# Changing a nanobody against a Thioalkalivibrio dehydrogenase domain protein

Target sequence: MAIQIAIVGLGRVGGRFLELLLDSDTPGMEISAVSEQGDTDGRKLAQARGIPVESVEEILARGDQVDVVYDLTGQAEVRQRLREGMQRGGNCHTVVAPEVMAHLTWSLLTHEAPPDVHANMGY

Starting nanobody (VHH): QVQLVESGGGLVQPGGSLRLSCAASRSLSDFSKVGWYRQAPGKERESVASHFDNGNIYYADSVKGRFTISRDNAKNTVYLQMNSLKPEDTAVYYCTTLEKGKTILSWGQGTQVTVSS

Folding the sequences together gives this model.
Amino acid sequence: MAIQIAIVGLGRVGGRFLELLLDSDTPGMEISAVSEQGDTDGRKLAQARGIPVESVEEILARGDQVDVVYDLTGQAEVRQRLREGMQRGGNCHTVVAPEVMAHLTWSLLTHEAPPDVHANMGY
Amino acid sequence: QVQLVESGGGLVQPGGSLRLSCAASRSLSDFSKVGWYRQAPGKERESVASHFDNGNIYYADSVKGRFTISRDNAKNTVYLQMNSLKPEDTAVYYCTTLEKGKTILSWGQGTQVTVSS
């Protein structure tokens, strides 16, 4: 059973993180969906690879089918939408991973420091 | 590899209704998500309604209360009932599926829905 991952925010950090995960060919994980409102390179990459582009609300509707949501937006409003949506849905399963967890994942997969980031990491 | 064949599109006046159907070449139990996207002229494709295999249903805010997604597992068919149609619902509507264990959506060829007087 593969770990189901969603990525919210495909700006500079999230787009490069998506690229890393797609290139890693790591068994036991799958990208279920991504969310990005802007016309970013990360959104274009997801579309080109056929990955579902969904709103935060559609990702939340997946419920416990998603194991981890990486919140890579740096926006407190998005963090709150995720938290509140999980409470309303009774979702005690899904973990919201902040940007620092993407940095850790990056370092473990590449043995290199993650890209330079300075966004608000409010977790 | 799944074939998805949409039907039910057409021209309708504002306030009218259409029912879209999507016949899948495989059992609907193979999919973690079945749903409908639409693409209006000059716009990005957007998710309209999704039915997840755990029973949860998603609707875009623009269609809540007007559209209803359903499925008939015996016929391997997904439906989208569209009521109270508006000109802004004009788009090509695509049936989509996501196979369990995969990350790539499958798409039908699309069916045109045009809402105009």
């Amino acid at each position: 059973m593969a770990i189901q991952i969603a990525i919210v925010g495909l700006g500079r950090v999230g787009g490069r993180f998506l690229e890393l995960l797609l290139d890693s060919d790591t068994p036991g994980m799958e990208i279920s969906a991504v969310s990005e409102q802007g016309d970013t390179d990360g959104r274009k990459l997801a579309q080109a690879r056929g990955i579902p582009v969904e709103s935060v609300e559609e990702i939340l509707a997946r419920g416990d089918q998603v194991d981890v949501v990486y919140d890579l937006t740096g926006q407190a409003e998005v963090r709150q939408r995720l938290r509140e949506g999980m409470q309303r849905g009774g979702n005690c399963h899904t973990v919201v991973a902040p940007e620092v967890m993407a940095h850790l994942t990056w370092s473990l997969l590449t043995h290199e420091a993650p890209p330079d980031v300075h966004a608000n990491m409010g977790y | 590899q799944v074939q998805l064949v949409e039907s039910g599109g057409g021209l309708v006046q504002p306030g009218g209704s259409l029912r879209l159907s999507c016949a899948a070449s495989r059992s609907l139990s193979d999919f973690s998500k079945v749903g409908w996207y639409r693409q209006a002229p000059g716009k990005e494709r957007e998710s309209v309604a999704s039915h997840f295999d755990n029973g949860n249903i998603y609707y875009a805010d623009s269609v809540k209360g007007r559209f209803t997604i359903s499925r008939d597992n015996a016929k391997n068919t997904v439906y989208l009932q569209m009521n109270s149609l508006k000109p802004e619902d004009t788009a090509v509507y695509y049936c989509t599926t996501l196979e369990k264990g995969k990350t790539i959506l499958s798409w039908g060829q699309g069916t045109q829905v045009t809402v105009s007087s």

The target was an aspartate/homoserine dehydrogenase NAD-binding domain-containing protein from Thioalkalivibrio. The nanobody's CDR2 lay against a helix bearing target Glu57, Glu58, Ala61 and Arg62, while CDR1 reached target Glu54 and Glu58. CDR3 met the strand at target Glu30 and Ile31 and the loop from Gly50 to Pro52.

Every structure and outcome here was computed, and nothing was measured. Numbering runs sequentially along each chain, not by an antibody scheme. All changes were in the nanobody, and each variant was built on and compared with the best design so far.

## 1. Phe52Leu

Phe52 in CDR2 rested against target Glu58, Ala61 and Arg62. With leucine there, the modelled interaction got stronger, and the change was kept. Leu52 held on to Ala61 and Arg62 but left Glu58, and framework Glu44 lost a hydrogen bond to target Gln47. These losses do not explain the gain.

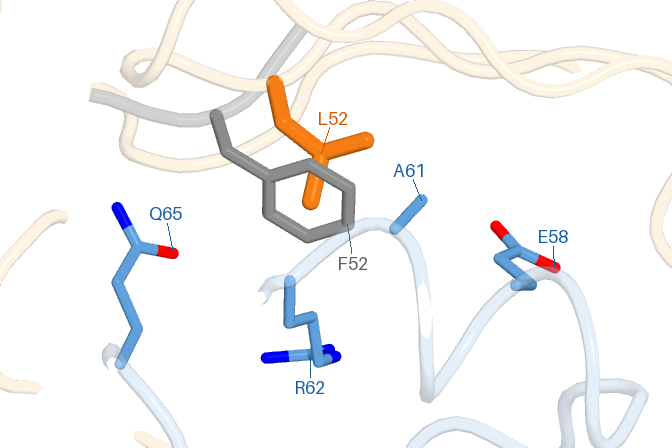
Phe52Leu near target Glu58, Ala61, Arg62 and Gln65, with the old side chain gray, the new one orange and target residues blue. Here and below, any dashes link polar atoms that lie close in one sampled model; only those that persist from model to model count as bonds in the text.

## 2. Leu98His

Leu98 in CDR3 only grazed target Pro52 and Arg62. Histidine was predicted to be very damaging and was dropped. It did form hydrogen bonds to target Arg62 and the backbone of target Ser32, but nanobody Thr103 shifted from target Glu30 to Ile51, and the framework lost contacts with target Arg43. Accommodating the ring may have cost more than its bonds repaid in this design.

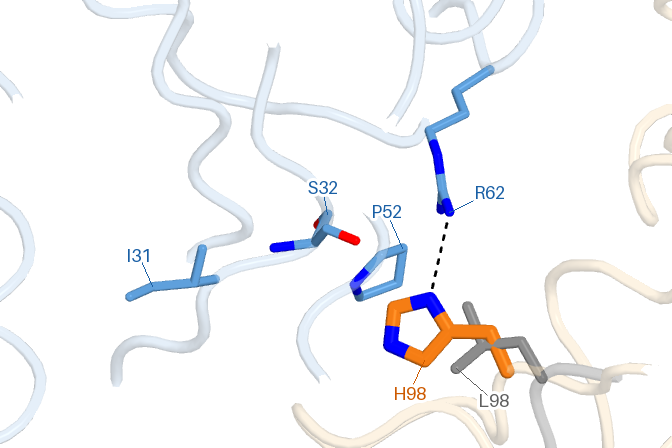
Leu98His with target Ile31, Ser32, Pro52 and Arg62.

## 3. Lys33Arg

Lys33 in CDR1 formed salt bridges with target Glu54 and Glu58, close to the like charge of Arg62. Although arginine preserved the charge, the modelled interaction got much weaker, and lysine stayed. The nanobody could not be placed reliably. Perhaps the broad guanidinium group did not fit between the acids with Arg62 so near.

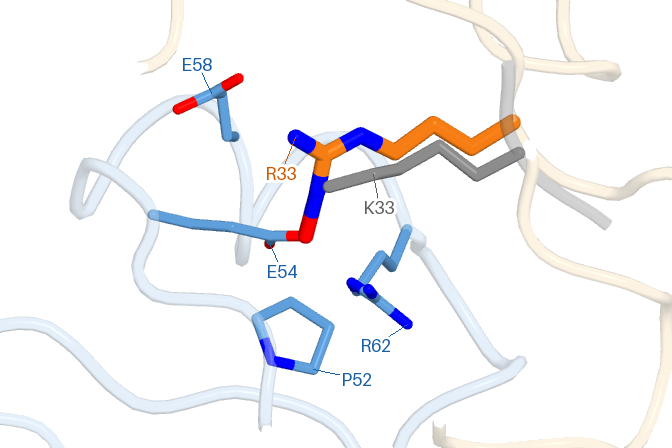
Lys33Arg beside target Pro52, Glu54, Glu58 and Arg62.

## 4. Ile104Gly

Ile104 in CDR3 leaned on target Gly50. Removing its side chain weakened the modelled interaction, so isoleucine remained. Glycine hardly reached Gly50, and neighbouring Thr103 lost touch with target Ile31. Extra flexibility probably loosened this stretch of CDR3.

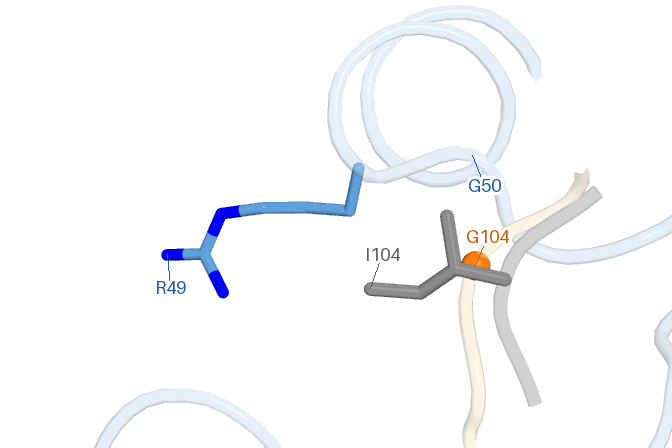
Ile104Gly next to target Arg49 and Gly50.

## 5. Leu52Val

Leu52 lay against target Ala61 and Arg62. Valine was predicted to be damaging and was not kept. It touched the same residues, but nanobody Leu105 lost its backbone hydrogen bond to target Gly50. The shorter side chain may have altered how the whole nanobody sat.

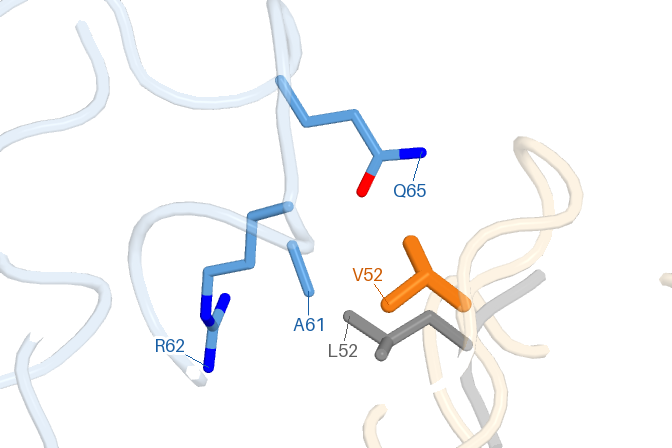
Leu52Val facing target Ala61, Arg62 and Gln65.

## 6. Thr103Asn

Thr103 in CDR3 touched target Glu30, Ile31 and Ser32. Asparagine was predicted to be advantageous and was carried forward. It hydrogen-bonded to target Gln4, Glu30 and the Ile31 backbone, while nanobody Leu98 settled against target Pro52. An amide can both donate and accept hydrogen bonds, which likely suited this polar strand edge.

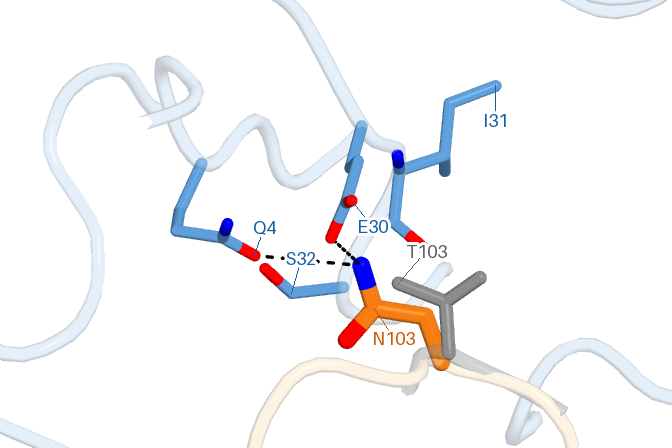
Thr103Asn among target Gln4, Glu30, Ile31 and Ser32.

## 7. Lys33Arg

In the design now carrying Asn103, Lys33 still bridged target Glu54 and Glu58. Arginine again made the modelled interaction much weaker and was discarded. No dependable arrangement emerged, reinforcing the idea that lysine's shape mattered as well as its charge.

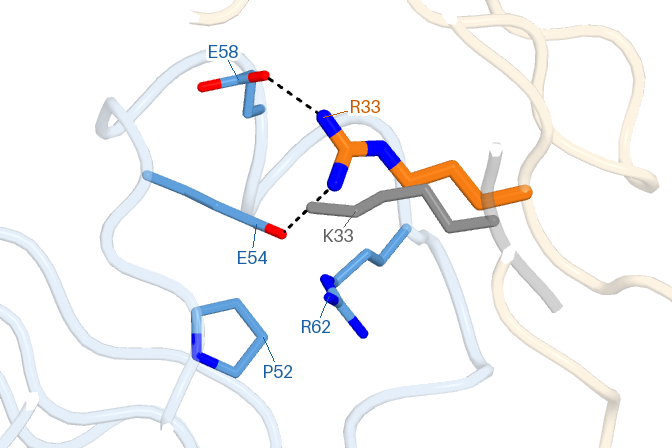
Lys33Arg with target Pro52, Glu54, Glu58 and Arg62.

## 8. Asn103Ile

Asn103 was hydrogen-bonded to target Gln4, Glu30 and the Ile31 backbone. The prediction for isoleucine was severely damaging, so asparagine stayed. The complex had no trustworthy geometry. Unlike threonine or asparagine, isoleucine has no polar side-chain group, and it may have covered the strand edge without satisfying it.

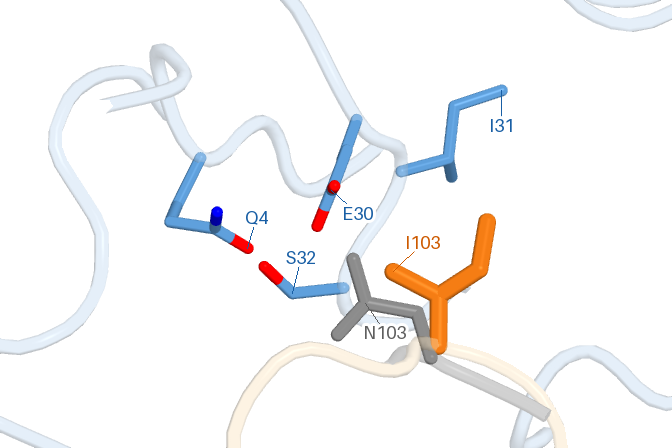
Asn103Ile, overlaid on the earlier pose, with target Gln4, Glu30, Ile31 and Ser32.

## 9. Leu105Ile

Leu105 in CDR3 made a backbone-to-backbone hydrogen bond with target Gly50 and lay against Pro52. The modelled interaction weakened sharply with its isomer, which was rejected. Ile105 still touched Pro52, but the hydrogen bond disappeared, as did nanobody contacts with target Arg43 and Ala61. Branching next to the main chain plausibly disturbed the backbone pairing.

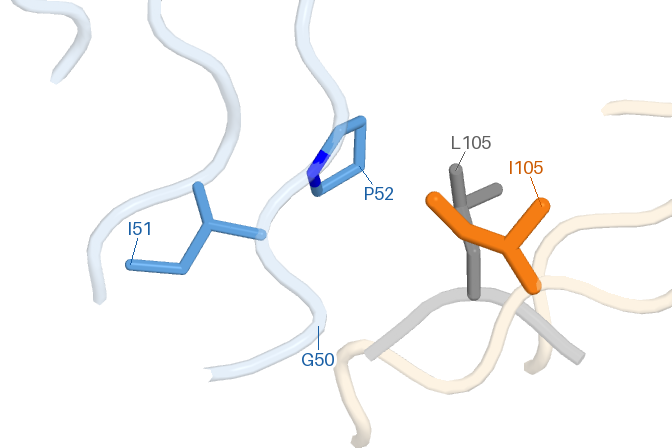
Leu105Ile alongside target Gly50, Ile51 and Pro52.

## 10. Tyr58Leu

Tyr58 in CDR2 covered target Glu57 and Glu58 and hydrogen-bonded to Ser55. Leucine was predicted to be highly damaging and was set aside. The nanobody's position became uncertain, suggesting that a greasy side chain could not replace the flat ring and its hydroxyl.

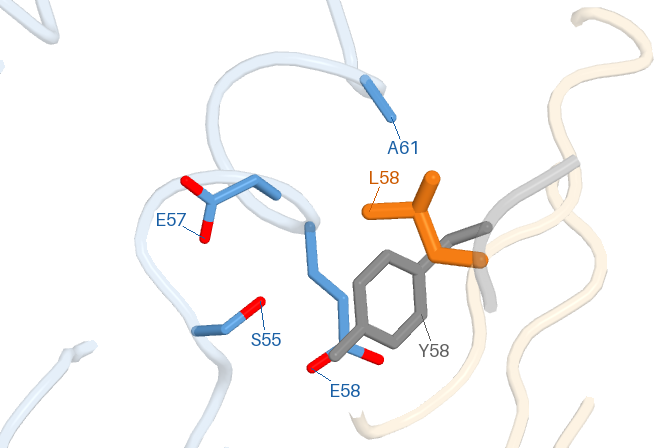
Tyr58Leu near target Ser55, Glu57, Glu58 and Ala61.

## 11. Tyr58Ser

Serine offered a hydroxyl without the ring that Tyr58 laid over target Glu57 and Glu58. The modelled interaction got far weaker, and tyrosine was retained. Ser58 only brushed target Ser55 and Glu58, while nanobody Asn54 lost its hydrogen bond to the target Arg62 backbone. Taken with leucine, this suggested a need for tyrosine's reach and broad face.

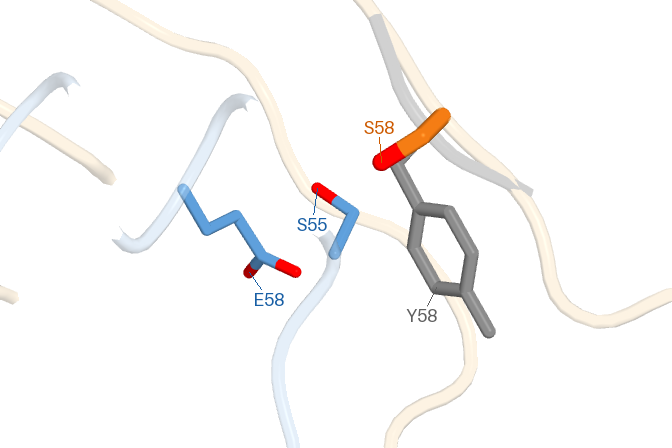
Tyr58Ser, with the old nanobody overlaid on the new pose, near target Ser55 and Glu58.

## 12. Lys33Pro

Proline replaced Lys33, the partner of target Glu54 and Glu58. This was predicted to do great damage and was abandoned. No credible complex was found. Proline cannot form salt bridges, and its rigid backbone may also have distorted CDR1.

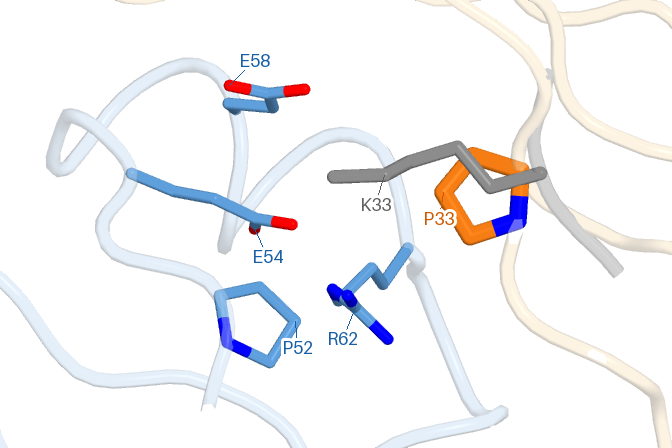
Lys33Pro, overlaid on the earlier pose, with target Pro52, Glu54, Glu58 and Arg62.

## 13. Asp30Ser, Leu52Phe and Leu98His

Asp30 in CDR1 had no lasting target contact, Leu52 touched target Ala61 and Arg62, and Leu98 touched Pro52. Together the changes strengthened the modelled interaction, and all were carried forward.

Ser30 still made no steady contact, and His98 lay against Pro52. Phe52 spread across target Glu58, Ala61, Arg62 and Gln65. New hydrogen bonds joined the nanobody's Ser32 backbone to target Gln65, its Asn54 to Asp64, and its Asn56 to the Arg62 backbone, though some framework contacts with target Arg43 went. No single change could be credited. Earlier predictions had preferred leucine at both 52 and 98, so context evidently mattered.

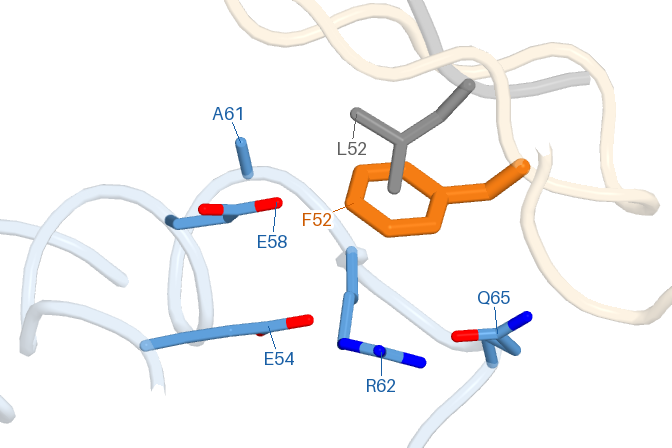
Leu52Phe with target Glu54, Glu58, Ala61, Arg62 and Gln65.

## 14. Asn54Tyr, Tyr58Asp and Ile104Tyr

Asn54 in CDR2 hydrogen-bonded to target Asp64 and the Arg62 backbone. Tyr58 covered target Glu57, Glu58 and Ala61, and Ile104 now just skimmed Gly50. The combination was predicted to be very damaging and was dropped. Its placement was unreliable. Aspartate beside the target's glutamates was a plausible culprit, but the changes were not separated.

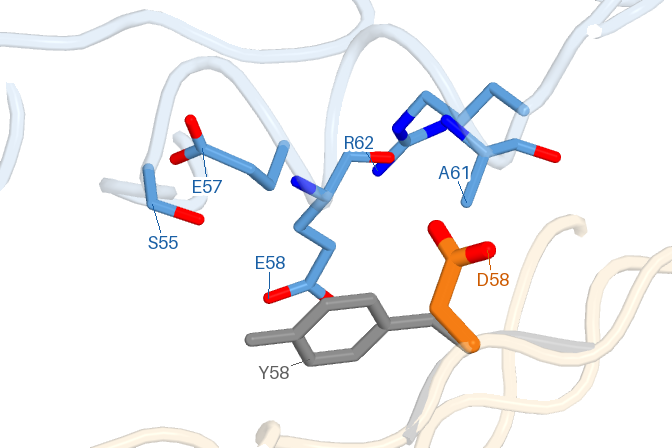
Tyr58Asp, overlaid on the earlier pose, with target Ser55, Glu57, Glu58, Ala61 and Arg62.

## 15. Phe52Gln

Phe52 spanned target Glu58, Ala61, Arg62 and Gln65. Glutamine left the modelled interaction much weaker, so the ring stayed. Gln52 reached only Ala61 and Arg62, and the nanobody lost hydrogen bonds to target Asp64 and Gln65, despite gaining others to Gln47 and Ala61. Since valine had also fallen short of leucine, the position seemed to need both size and nonpolar character.

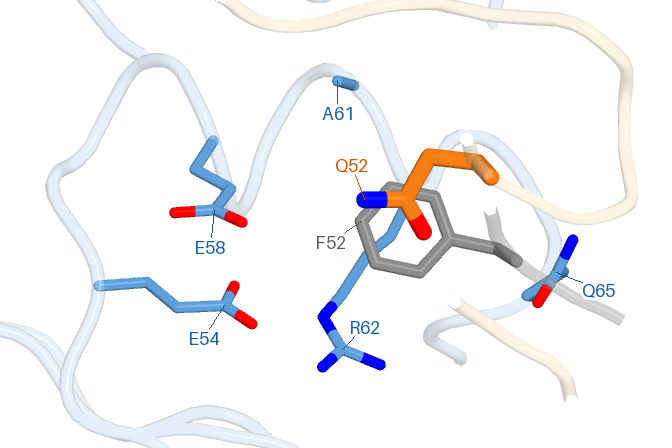
Phe52Gln facing target Glu54, Glu58, Ala61, Arg62 and Gln65.

## 16. Phe52Val, Tyr58Asp and Ile104Arg

Phe52 and Tyr58 shared the target helix around Glu58 and Ala61, while Ile104 lay at the fringe by Gly50. Replacing them was predicted to be severely damaging, and none of the changes survived. The model gave no convincing complex. Losing both rings was a likely cause, though arginine's part remained unknown.

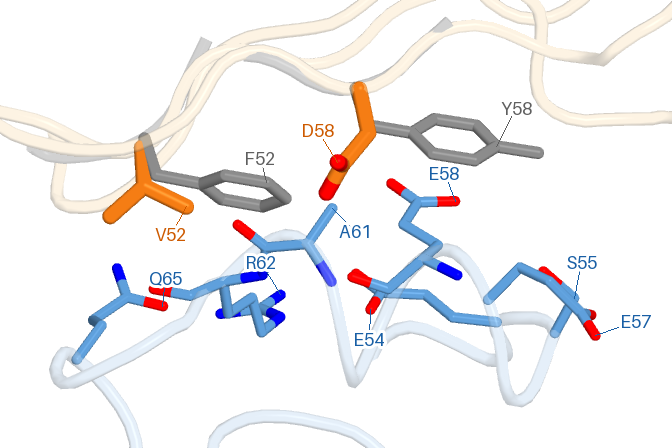
Phe52Val and Tyr58Asp, overlaid on the earlier pose, with target Glu54, Ser55, Glu57, Glu58, Ala61, Arg62 and Gln65.

## 17. Asn103Gln

In the best design so far, Asn103 rested on target Ile51 and no longer showed its earlier hydrogen bonds. Glutamine was predicted to be tolerated, with essentially no difference, so asparagine remained. Gln103 touched target Glu30 and hydrogen-bonded to the Ile31 backbone. Either amide appeared to suit the position.

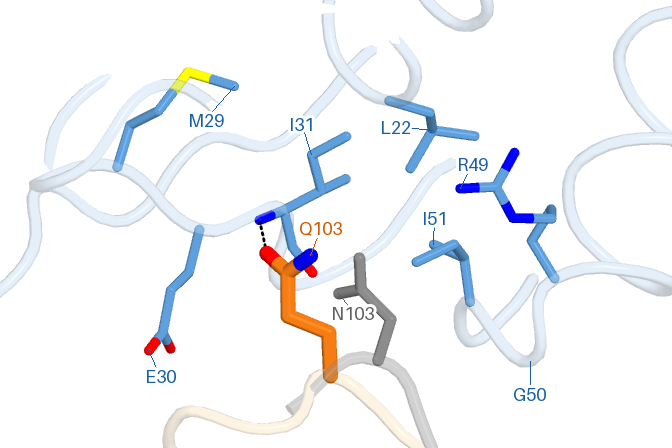
Asn103Gln near target Glu30, Ile31, Gly50 and Ile51.

## 18. Lys33Tyr, Tyr58Ala and Gly101Pro

Lys33 paired with target Glu54 and Glu58, Tyr58 covered the helix, and the backbone of Gly101 in CDR3 hydrogen-bonded to target Glu30. The modelled interaction got far weaker, and the variant was discarded. The binding mode was left unresolved. Any of the changes could have contributed, as they removed a charge, a ring and a backbone NH.

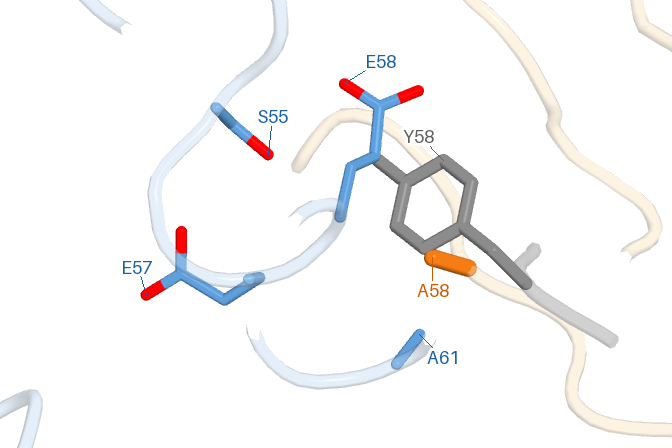
Tyr58Ala beside target Ser55, Glu57, Glu58 and Ala61.

## 19. Lys33Phe, Ser50Arg and Leu105Ile

Lys33 bridged target Glu54 and Glu58, Ser50 in CDR2 hydrogen-bonded to Glu58, and Leu105 paired with the target Gly50 backbone. This set was predicted to be strongly damaging and was not adopted.

Arg50 took over the salt bridges, also close to target Arg62, while Phe33 touched Pro52. Ile105 again lacked the backbone bond, and nanobody Phe52 lost contact with target Glu58 and Gln65. Relocating the charge did not rescue this combination, but Leu105Ile had already been costly alone, so the blame could not be apportioned.

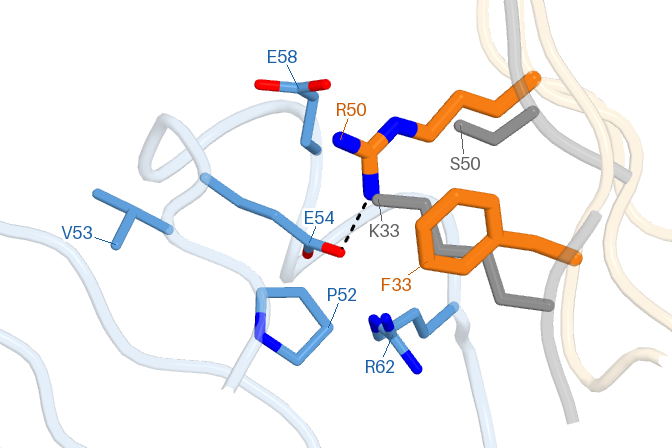
Lys33Phe and Ser50Arg with target Pro52, Val53, Glu54, Glu58 and Arg62.

## The best design and what the target wants

Variant 13 was the best overall, with a confidently predicted interface and a modelled interaction much stronger than at the start. It carried Asp30Ser, Leu98His and Thr103Asn, with position 52 back to phenylalanine.

Final sequence: QVQLVESGGGLVQPGGSLRLSCAASRSLSSFSKVGWYRQAPGKERESVASHFDNGNIYYADSVKGRFTISRDNAKNTVYLQMNSLKPEDTAVYYCTTHEKGKNILSWGQGTQVTVSS

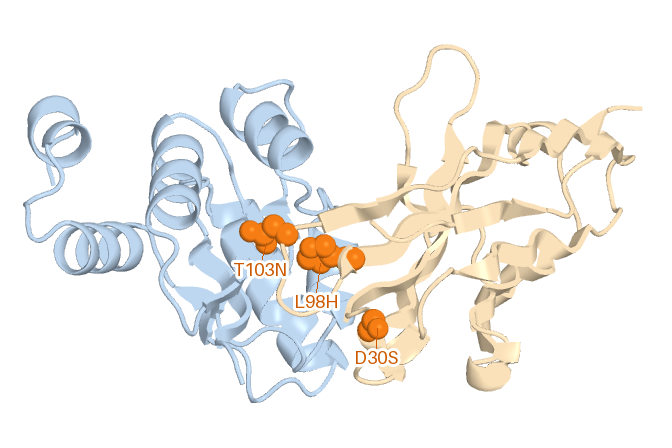
The final complex, with the target pale blue, the nanobody pale orange and side chains differing from the start as orange spheres.

On the target's acidic patch, the predictions favored nanobody Lys33 against Glu54 and Glu58, with Ser47 and Ser50 also hydrogen-bonding to Glu58. Along the helix they favored Tyr58 and a sizeable nonpolar residue at 52, leucine or phenylalanine depending on context. Nanobody Asp53, Asn54 and Asn56 supplied hydrogen bonds from target Ala61 to Gln65, although none was tested alone.

In CDR3, the predictions favored an amide at 103, a side chain at 104, and Leu105 pairing with the target Gly50 backbone. His98 was favored only in combination. They argued against arginine or proline at 33, valine or glutamine at 52, leucine or serine at 58, and isoleucine at 103 or 105. Even conservative changes were predicted to be costly at 33 and 105, where exact shape seemed to count.